Target, a DUF6626 family protein from Spiribacter sp. SP10B: MEKEMAINFLDEVYTQLEQLDLVSSRREFCEQWLGRAEGYVRTLRFYRYQPSVDVLSVLANRLDHYARHFSKSDVVVQERLETLKGDCWRDIEQRSRLAWMRAEASRSRERRQGDDVETQYKESMNG

Starting nanobody, numbered sequentially along its chain: QVQLQESGGGLVQAGGSLRLSCAASGNLLDFPYTGWYRQAPGKEREFVAAIGRKGYASYADSVKGRFTISRDNAKNTVYLQMNSLKPEDTAVYYCASDFGEYWGQGTQVTVSS

Computed backbone of the complex, before any changes:
Amino acid sequence: MEKEMAINFLDEVYTQLEQLDLVSSRREFCEQWLGRAEGYVRTLRFYRYQPSVDVLSVLANRLDHYARHFSKSDVVVQERLETLKGDCWRDIEQRSRLAWMRAEASRSRERRQGDDVETQYKESMNG
Amino acid sequence: QVQLQESGGGLVQAGGSLRLSCAASGNLLDFPYTGWYRQAPGKEREFVAAIGRKGYASYADSVKGRFTISRDNAKNTVYLQMNSLKPEDTAVYYCASDFGEYWGQGTQVTVSS
Repeated sequence: MEKEMAINFLDEVYTQLEQLDLVSSRREFCEQWLGRAEGYVRTLRFYRYQPSVDVLSVLANRLDHYARHFSKSDVVVQERLETLKGDCWRDIEQRSRLAWMRAEASRSRERRQGDDVETQYKESMNG
Repeated sequence: QVQLQESGGGLVQAGGSLRLSCAASGNLLDFPYTGWYRQAPGKEREFVAAIGRKGYASYADSVKGRFTISRDNAKNTVYLQMNSLKPEDTAVYYCASDFGEYWGQGTQVTVSS
């Protein structure tokens, strides 16, 4: 499921950052890399929520910051951080494409049903 | 507000050794990495080595095998042991916290042939 993959992704990012000495605790990860309070990931997991685009953007920018620093010192570390950053942006881009496709499908359905005869069929879809 | 103070620079003959120290007024553990950069006259500042809070060390290719970075967290100090020095290592060496968020004033290392 996309939601489970997103939570697993945050856990994977944390594990890699800890291995690279870039974070020392879950609290630091949430506060300094996600811009959220310490319990954020636990809350997402409990309610099966995805991290917001907001949080993924903050994480991507933080990953970029450190990847730039490693570009002249340790290419293997730089590549690992760039891969994680790319995963953030791919998730964000996929969400944008899905939103666009849903809007297109709604407009196409509305054009096919564009007669003004009293249709009792309700067209109130996702809001 | 971290102040960084380098020491240990000087003049040494090629093949010799020096040990640089970087002492900090604030807790270096507040930053993921502390390290060393160097700048020769007319050149851009370049990365030399960095060490993470738990000892993960990275080195520029030009110094691998010759330089060793280490830290003593009780003394809030990071060290650069420089062995087998070459004239090409001549530069001002700067301590930097978190890849250049905070910089020291630099210490001159001169390697004579």

All structures and binding outcomes here are computed predictions, with no experiments behind them.

## Mutant 1

Q: Binder Pro32 rests on target Leu22, Tyr56 contacts target Leu20, Asp21, Asp74 and Val77, Tyr59 grazes target Ser73, and Asp98 hydrogen-bonds to target Tyr66. Is binding lost with Pro32→Asn/Tyr56→Ile/Tyr59→Thr/Asp98→Arg?

A: No, predicted binding improves, and this becomes the parent sequence. Asn32 hydrogen-bonds to the target's Tyr66 and Leu22 backbone, and Arg98 to its Gln32 and His65 backbone. Binder Tyr37 gains a bond to target His69, while Ile56 and Thr59 make only glancing contact. The new polar contacts may outweigh the lost packing, though no single mutation can be credited.

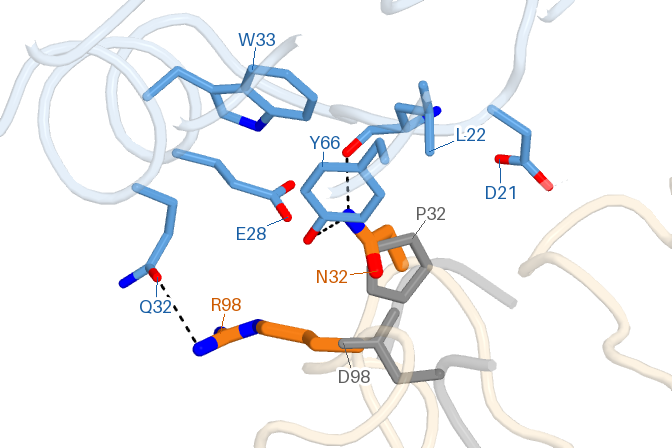
Pro32→Asn/Asp98→Arg near target Leu22, Gln32 and Tyr66, with old side chains gray, new ones orange and target residues blue. The close-ups each come from a single predicted structure, whose polar contacts are dashed; the discussion ignores those that don't recur across predictions.

## Mutant 2

Q: Binder Gly52 grazes target Asp21, Lys54 lies against it, Arg98 bonds to target Gln32 and His65, and Glu101 pairs with target Arg62. Does Gly52→Thr/Lys54→Arg/Arg98→Leu/Glu101→Tyr strengthen the binder's hold?

A: No, predicted binding gets far weaker. No reliable complex emerges, perhaps because leucine cannot make arginine's side-chain hydrogen bond and tyrosine cannot keep the salt bridge.

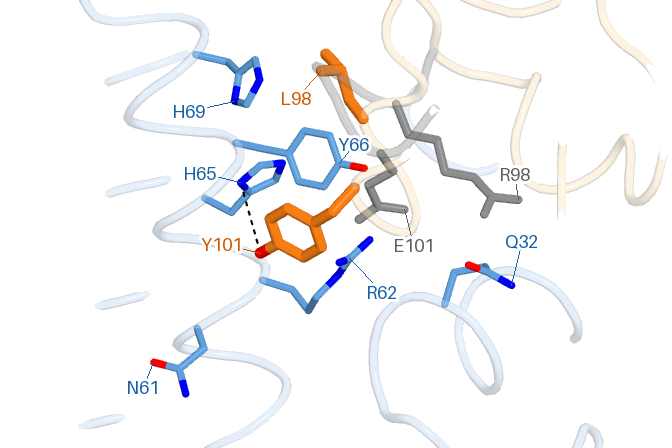
Arg98→Leu/Glu101→Tyr near target Gln32, Arg62 and His65.

## Mutant 3

Q: Binder Asn32 bonds to target Leu22 and Tyr66, Thr59 grazes target Ser73, and Arg98 and Glu101 hold target Gln32 and Arg62, respectively. What would you expect from Asn32→Val/Thr59→Tyr/Arg98→Asp/Glu101→Asp?

A: Expect much weaker binding. The binder cannot be placed with confidence. Valine's inability to replace asparagine's hydrogen bonds may contribute, as may aspartate's shorter reach at position 98.

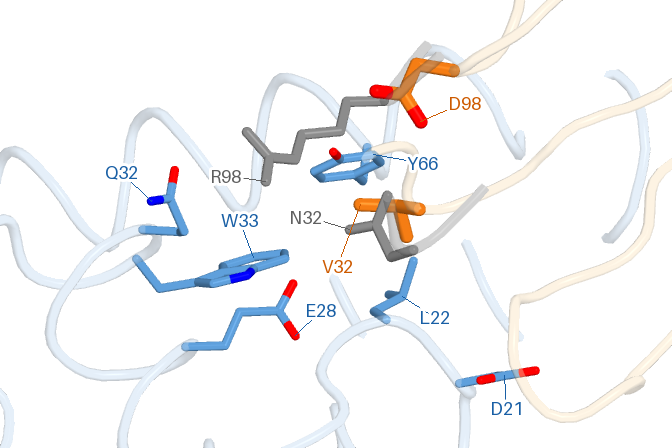
Asn32→Val/Arg98→Asp near target Leu22, Gln32 and Tyr66.

## Mutant 4

Q: Binder Ser58 touches target Phe70, and Arg98 bonds to target Gln32 and His65. What happens to binding with Ser58→Ile/Arg98→His?

A: Binding is predicted to deteriorate. Ile58 still meets target Phe70, but His98 only skims target Gln32, His65 and Tyr66, and binder Tyr33 loses its bond to target Leu20. Histidine is probably too short to stand in for arginine.

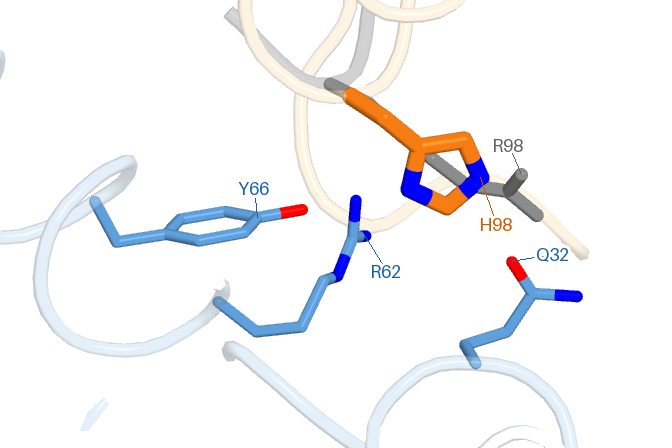
Arg98→His near target Gln32, Arg62 and Tyr66.

## Mutant 5

Q: Binder Tyr33 contacts target Leu20, Asp21 and Leu22, Ser58 touches target Phe70, Thr59 grazes target Ser73, and Arg98 holds target Gln32. Could Tyr33→Glu/Ser58→Asn/Thr59→Ser/Arg98→Thr cost the binder some grip?

A: Yes, the predicted grip loosens sharply, leaving no dependable pose. Trading a ring for a negative charge beside target Asp21 may hurt, along with shortening binder residue 98.

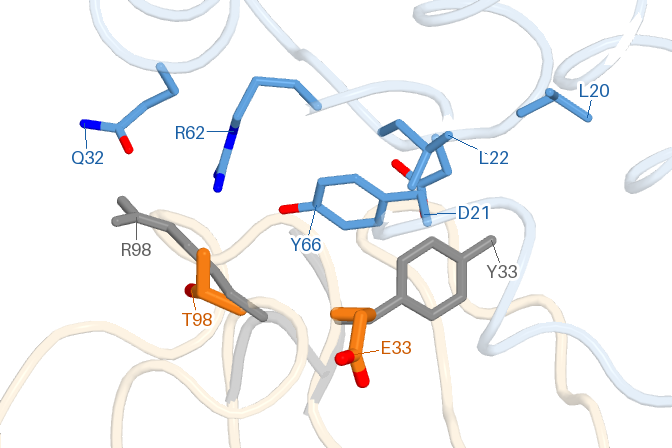
Tyr33→Glu/Arg98→Thr laid onto the parent's pose, near target Asp21, Leu22 and Gln32.

## Mutant 6

Q: Binder Glu101, in CDR3, forms a salt bridge with target Arg62. Which direction does affinity move with Glu101→Asp?

A: Upward in the prediction, making this the parent sequence. The bridge persists, binder Lys54 gains another with target Asp21, and binder Phe99's backbone bonds to target His65, although some hydrogen bonds to target Leu20 and Asp21 disappear. The shorter acid may draw CDR3 closer. Its presence in mutant 3 shows how companions can mask a helpful mutation.

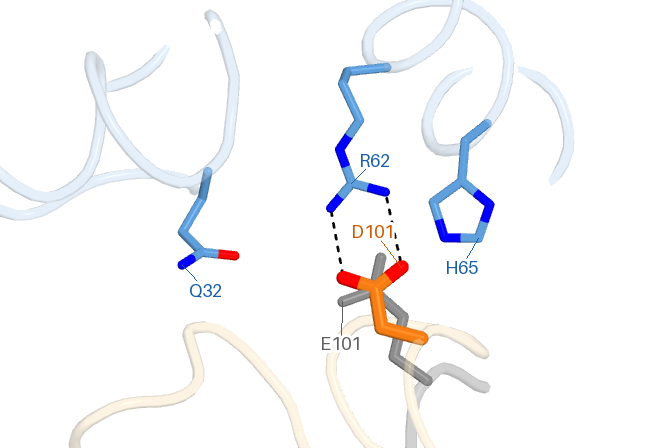
Glu101→Asp near target Gln32, Arg62 and His65.

## Mutant 7

Q: Binder Arg98 holds target Gln32, while Phe99 lies against target Tyr66, His69 and Phe70. Is binding lost with Arg98→Ile/Phe99→Tyr?

A: Yes, predicted binding declines steeply, and the binder's placement becomes uncertain. Isoleucine offers no side-chain hydrogen bond, and the added hydroxyl may fit poorly among the target's rings.

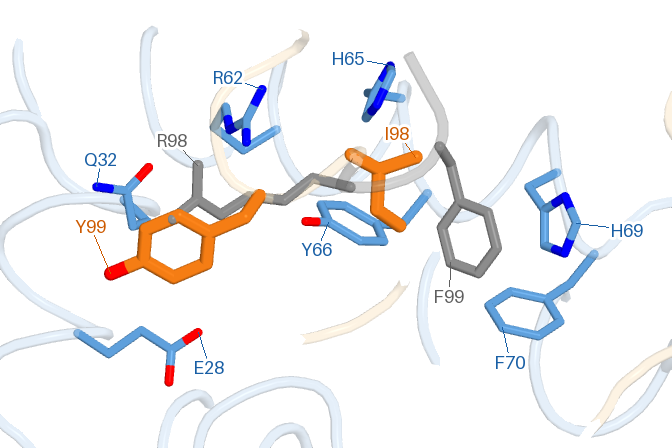
Arg98→Ile/Phe99→Tyr laid onto the parent's pose, near target Gln32, Tyr66, His69 and Phe70.

## Mutant 8

Q: Binder Ser58, in CDR2, now lacks a steady partner, while Phe99 contacts target His65, Tyr66, His69 and Phe70. Does Ser58→Tyr/Phe99→Ala strengthen the binder's hold?

A: Yes, modelled binding strengthens, and this becomes the parent sequence. In a shifted pose, Tyr58 meets target Phe70 and bonds to the target's Leu20 backbone, while Ala99 nestles against target His65, Tyr66 and His69. Binder Tyr33 gains target Tyr66 and His69, and binder Asn32 switches to target Glu28. Removing one ring and adding another plausibly lets the binder reseat more snugly.

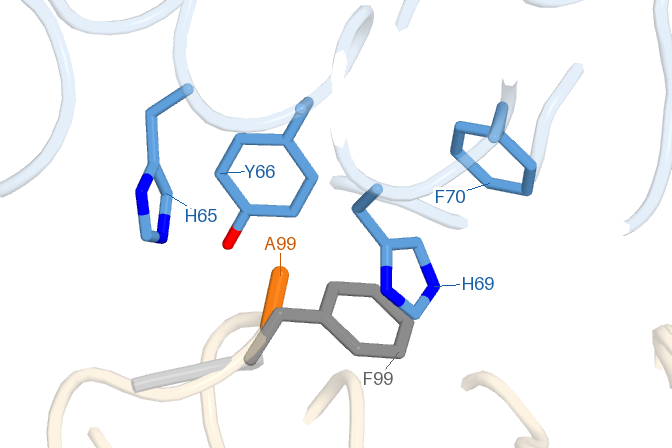
Phe99→Ala near target His65, Tyr66, His69 and Phe70.

## Mutant 9

Q: Binder Asn32 bonds to target Glu28, Arg53 contacts target Asp21 and Ser24, and Tyr33 and Tyr58 both touch target Phe70. What would you expect from Asn32→Lys/Tyr33→Lys/Arg53→Lys/Tyr58→Trp?

A: Expect far weaker binding. Without a trustworthy structure the cause is uncertain, but Lys33 lacks a flat packing face and Trp58 lacks tyrosine's hydroxyl.

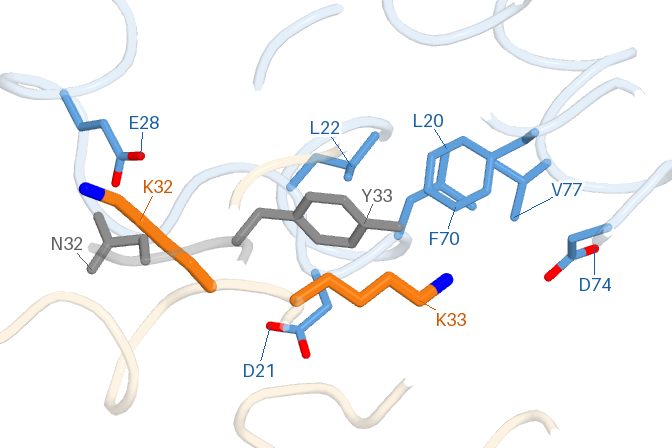
Asn32→Lys/Tyr33→Lys near target Leu22, Glu28 and Phe70.

## Mutant 10

Q: Binder Tyr33, in CDR1, sits among target Leu22, Tyr66, His69 and Phe70, hydrogen-bonding to the histidine. What happens to binding with Tyr33→Arg?

A: Predicted binding deteriorates badly. Arg33 keeps target Leu22 and Phe70 and bonds to the target's Leu20 backbone, but gives up Tyr66 and His69. The pose moves, and binder Asn32 loses its bond to target Glu28. This lone mutation suggests that the largely aromatic patch prefers a ring to a flexible, charged chain.

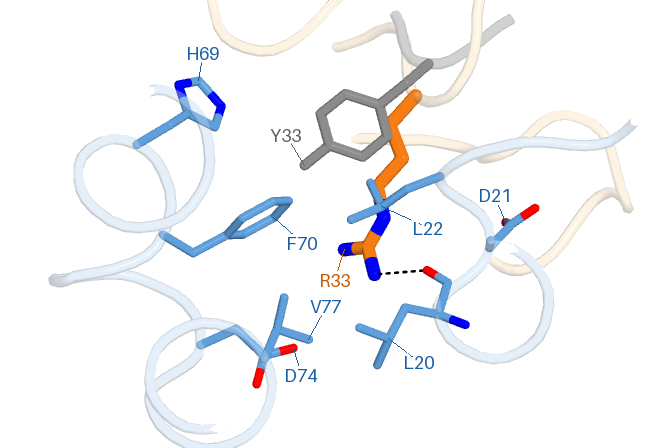
Tyr33→Arg near target Leu20, Leu22, His69 and Phe70.

## Mutant 11

Q: Binder Gly52 brushes target Asp21, and Gly55 bonds to it through the backbone. Could Gly52→Lys/Gly55→Tyr cost some grip?

A: Yes, the modelled grip loosens. Lys52 reaches target Leu20 and Asp21, but Tyr55 finds no lasting contact, and binder Lys54 loses its bond to target Glu18. Glycine's flexibility may help CDR2 curl around target Asp21.

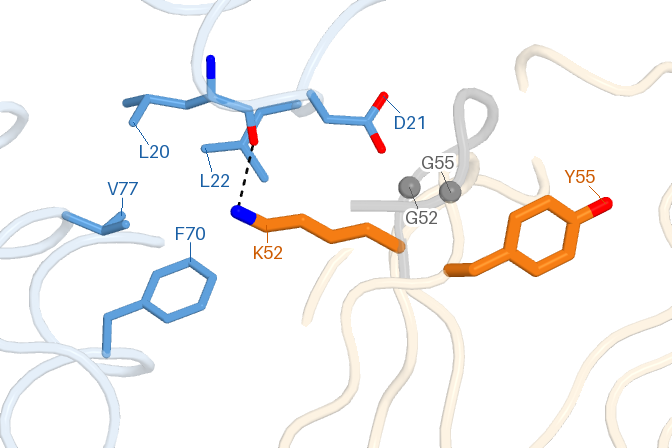
Gly52→Lys/Gly55→Tyr near target Leu20 and Asp21.

## Mutant 12

Q: Binder Asp30, Asn32 and Ile56 bond to target Gln32, Glu28 and Asp21, respectively, and Tyr58 contacts target Leu20 and Phe70. Which way does affinity move with Asp30→Glu/Asn32→Thr/Ile56→Phe/Tyr58→Glu?

A: Downward, as computed. Thr32 and Phe56 keep their predecessors' contacts, but Glu30 loses the hydrogen bond. Glu58 gives up both partners and sits beside target Asp74, where the like charges probably repel.

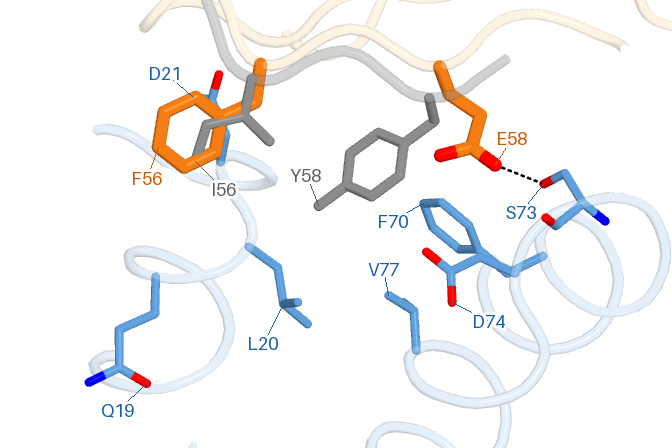
Ile56→Phe/Tyr58→Glu near target Asp21, Phe70 and Asp74.

## Mutant 13

Q: Binder Tyr33 and Ala99 both press against target Tyr66 and His69. Is binding lost with Tyr33→Gly/Ala99→Gly?

A: Yes, predicted binding falls drastically, with no convincing complex. The glycines likely strip away packing surface and slacken both loops.

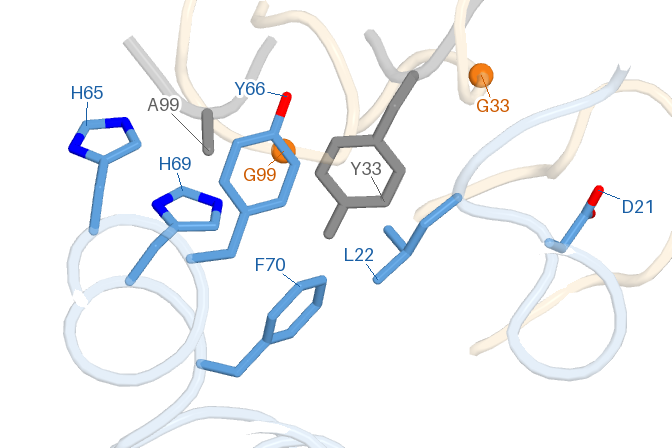
Tyr33→Gly/Ala99→Gly near target Leu22, Tyr66 and His69.

## Mutant 14

Q: Binder Lys54 bonds to target Glu18 and Asp21, Arg98 to target Gln32 and Ala99 to target His65, while Asp101 pairs with target Arg62. Does Lys54→Trp/Arg98→Ser/Ala99→Gln/Asp101→Arg strengthen the hold?

A: No, modelled binding gets much weaker, and no clear pose remains. Reversing the charge facing target Arg62 could turn attraction into repulsion, and Ser98 probably falls short of target Gln32.

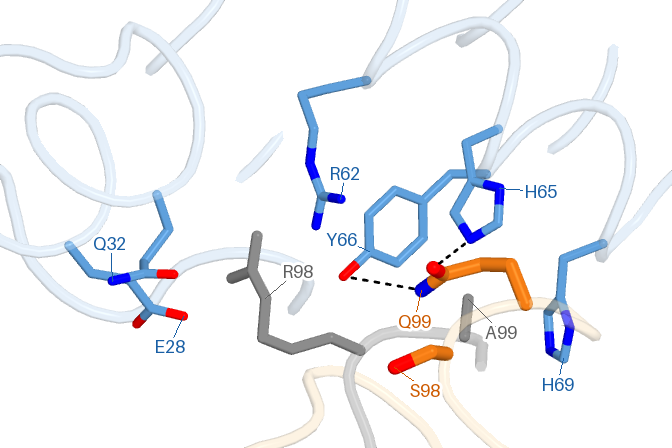
Arg98→Ser/Ala99→Gln near target Gln32, Arg62 and His65.

## Mutant 15

Q: Binder Leu29 skims target Arg27, Glu28 and Glu31, Gly52 brushes target Asp21, Tyr58 bonds to target Leu20, and Asp101 pairs with target Arg62. What would you expect from Leu29→Val/Gly52→Asp/Tyr58→Phe/Asp101→Ser?

A: Expect a large drop in binding. The contacts cannot be reliably modelled, but possible causes include an acid beside target Asp21, the missing tyrosine hydroxyl and the lost salt bridge.

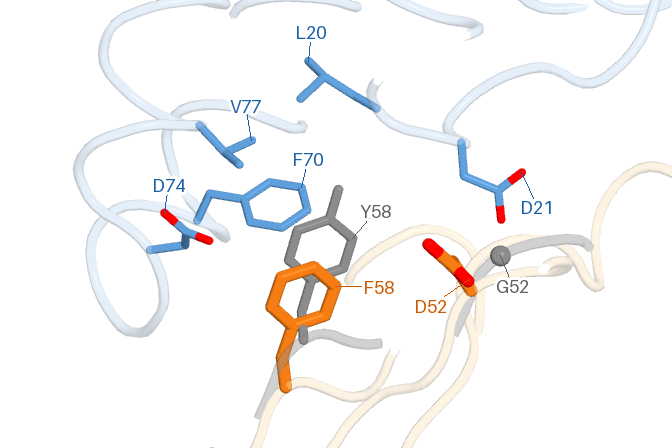
Gly52→Asp/Tyr58→Phe near target Leu20, Asp21 and Phe70.

## Mutant 16

Q: Binder Ala99 lies against target His65, Tyr66 and His69. What happens to binding with Ala99→Val?

A: Predicted binding stays about level, so the parent sequence keeps alanine. Val99 makes the same contacts, though binder Arg98 loses its backbone bond to target His65. The site seems to tolerate a little more bulk without rewarding it.

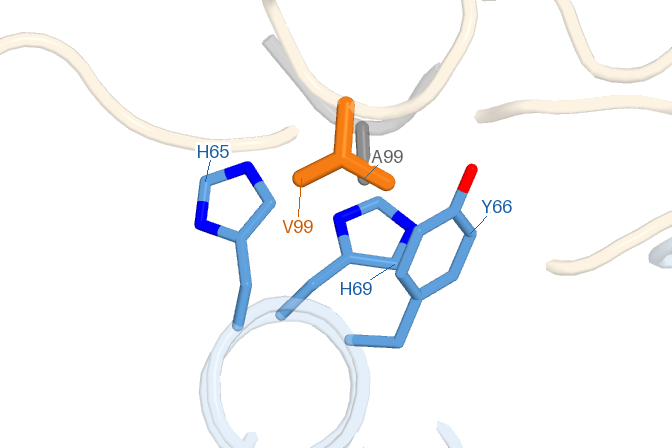
Ala99→Val near target His65, Tyr66 and His69.

## Mutant 17

Q: Binder Tyr58 contacts target Leu20 and Phe70, and Asp101 pairs with target Arg62. Could Tyr58→Asp/Asp101→Leu cost some grip?

A: Yes, the predicted grip loosens. Asp58 still touches target Phe70 but loses the Leu20 bond and lies near target Asp74, while Leu101 trades the salt bridge for contact with target His65. Repulsion between the acids and the lost charge pair may both contribute.

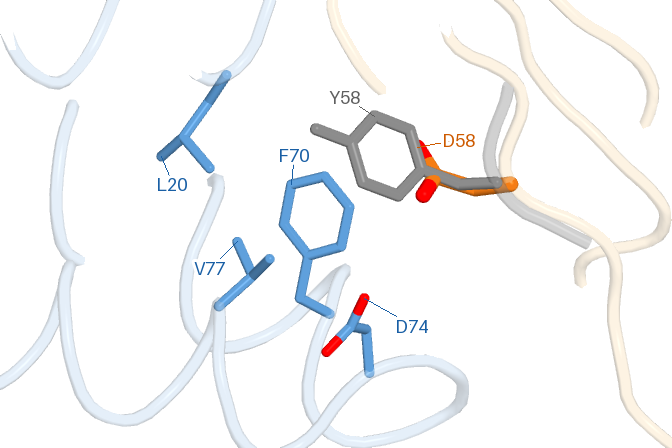
Tyr58→Asp near target Leu20, Phe70 and Asp74.

## What the predictions favor

The best design is mutant 8, which carries forward mutants 1 and 6 and is predicted to bind far better than the starting nanobody.

Its sequence: QVQLQESGGGLVQAGGSLRLSCAASGNLLDFNYTGWYRQAPGKEREFVAAIGRKGIAYTADSVKGRFTISRDNAKNTVYLQMNSLKPEDTAVYYCASRAGDYWGQGTQVTVSS

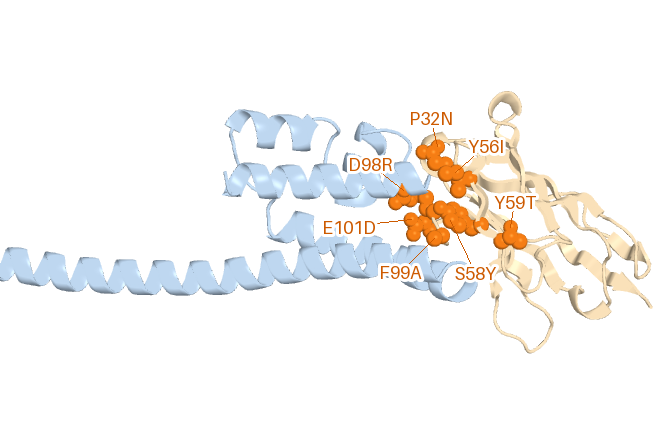
The final complex, with the target pale blue, the binder pale orange and side chains changed from the start as orange spheres.

The predictions favor tyrosines at binder positions 33 and 58, both against target Phe70, with hydrogen bonds to target His69 and Leu20, respectively. The case for Tyr33 is firmer because it is tested alone.

In CDR3, they favor a long Arg98 reaching target Gln32, a small alanine or valine at 99, and aspartate over glutamate at 101, facing target Arg62. Every mutant replacing Arg98 fares worse, though each carries other mutations too. The favored design also keeps a small polar residue at binder position 32 beside target Glu28, and a CDR2 backbone that hydrogen-bonds to target Asp21.

They argue against removing the binder's ring at 33, putting an acid at 58 near target Asp74, enlarging the glycines at 52 and 55, or giving up the negative charge at 101.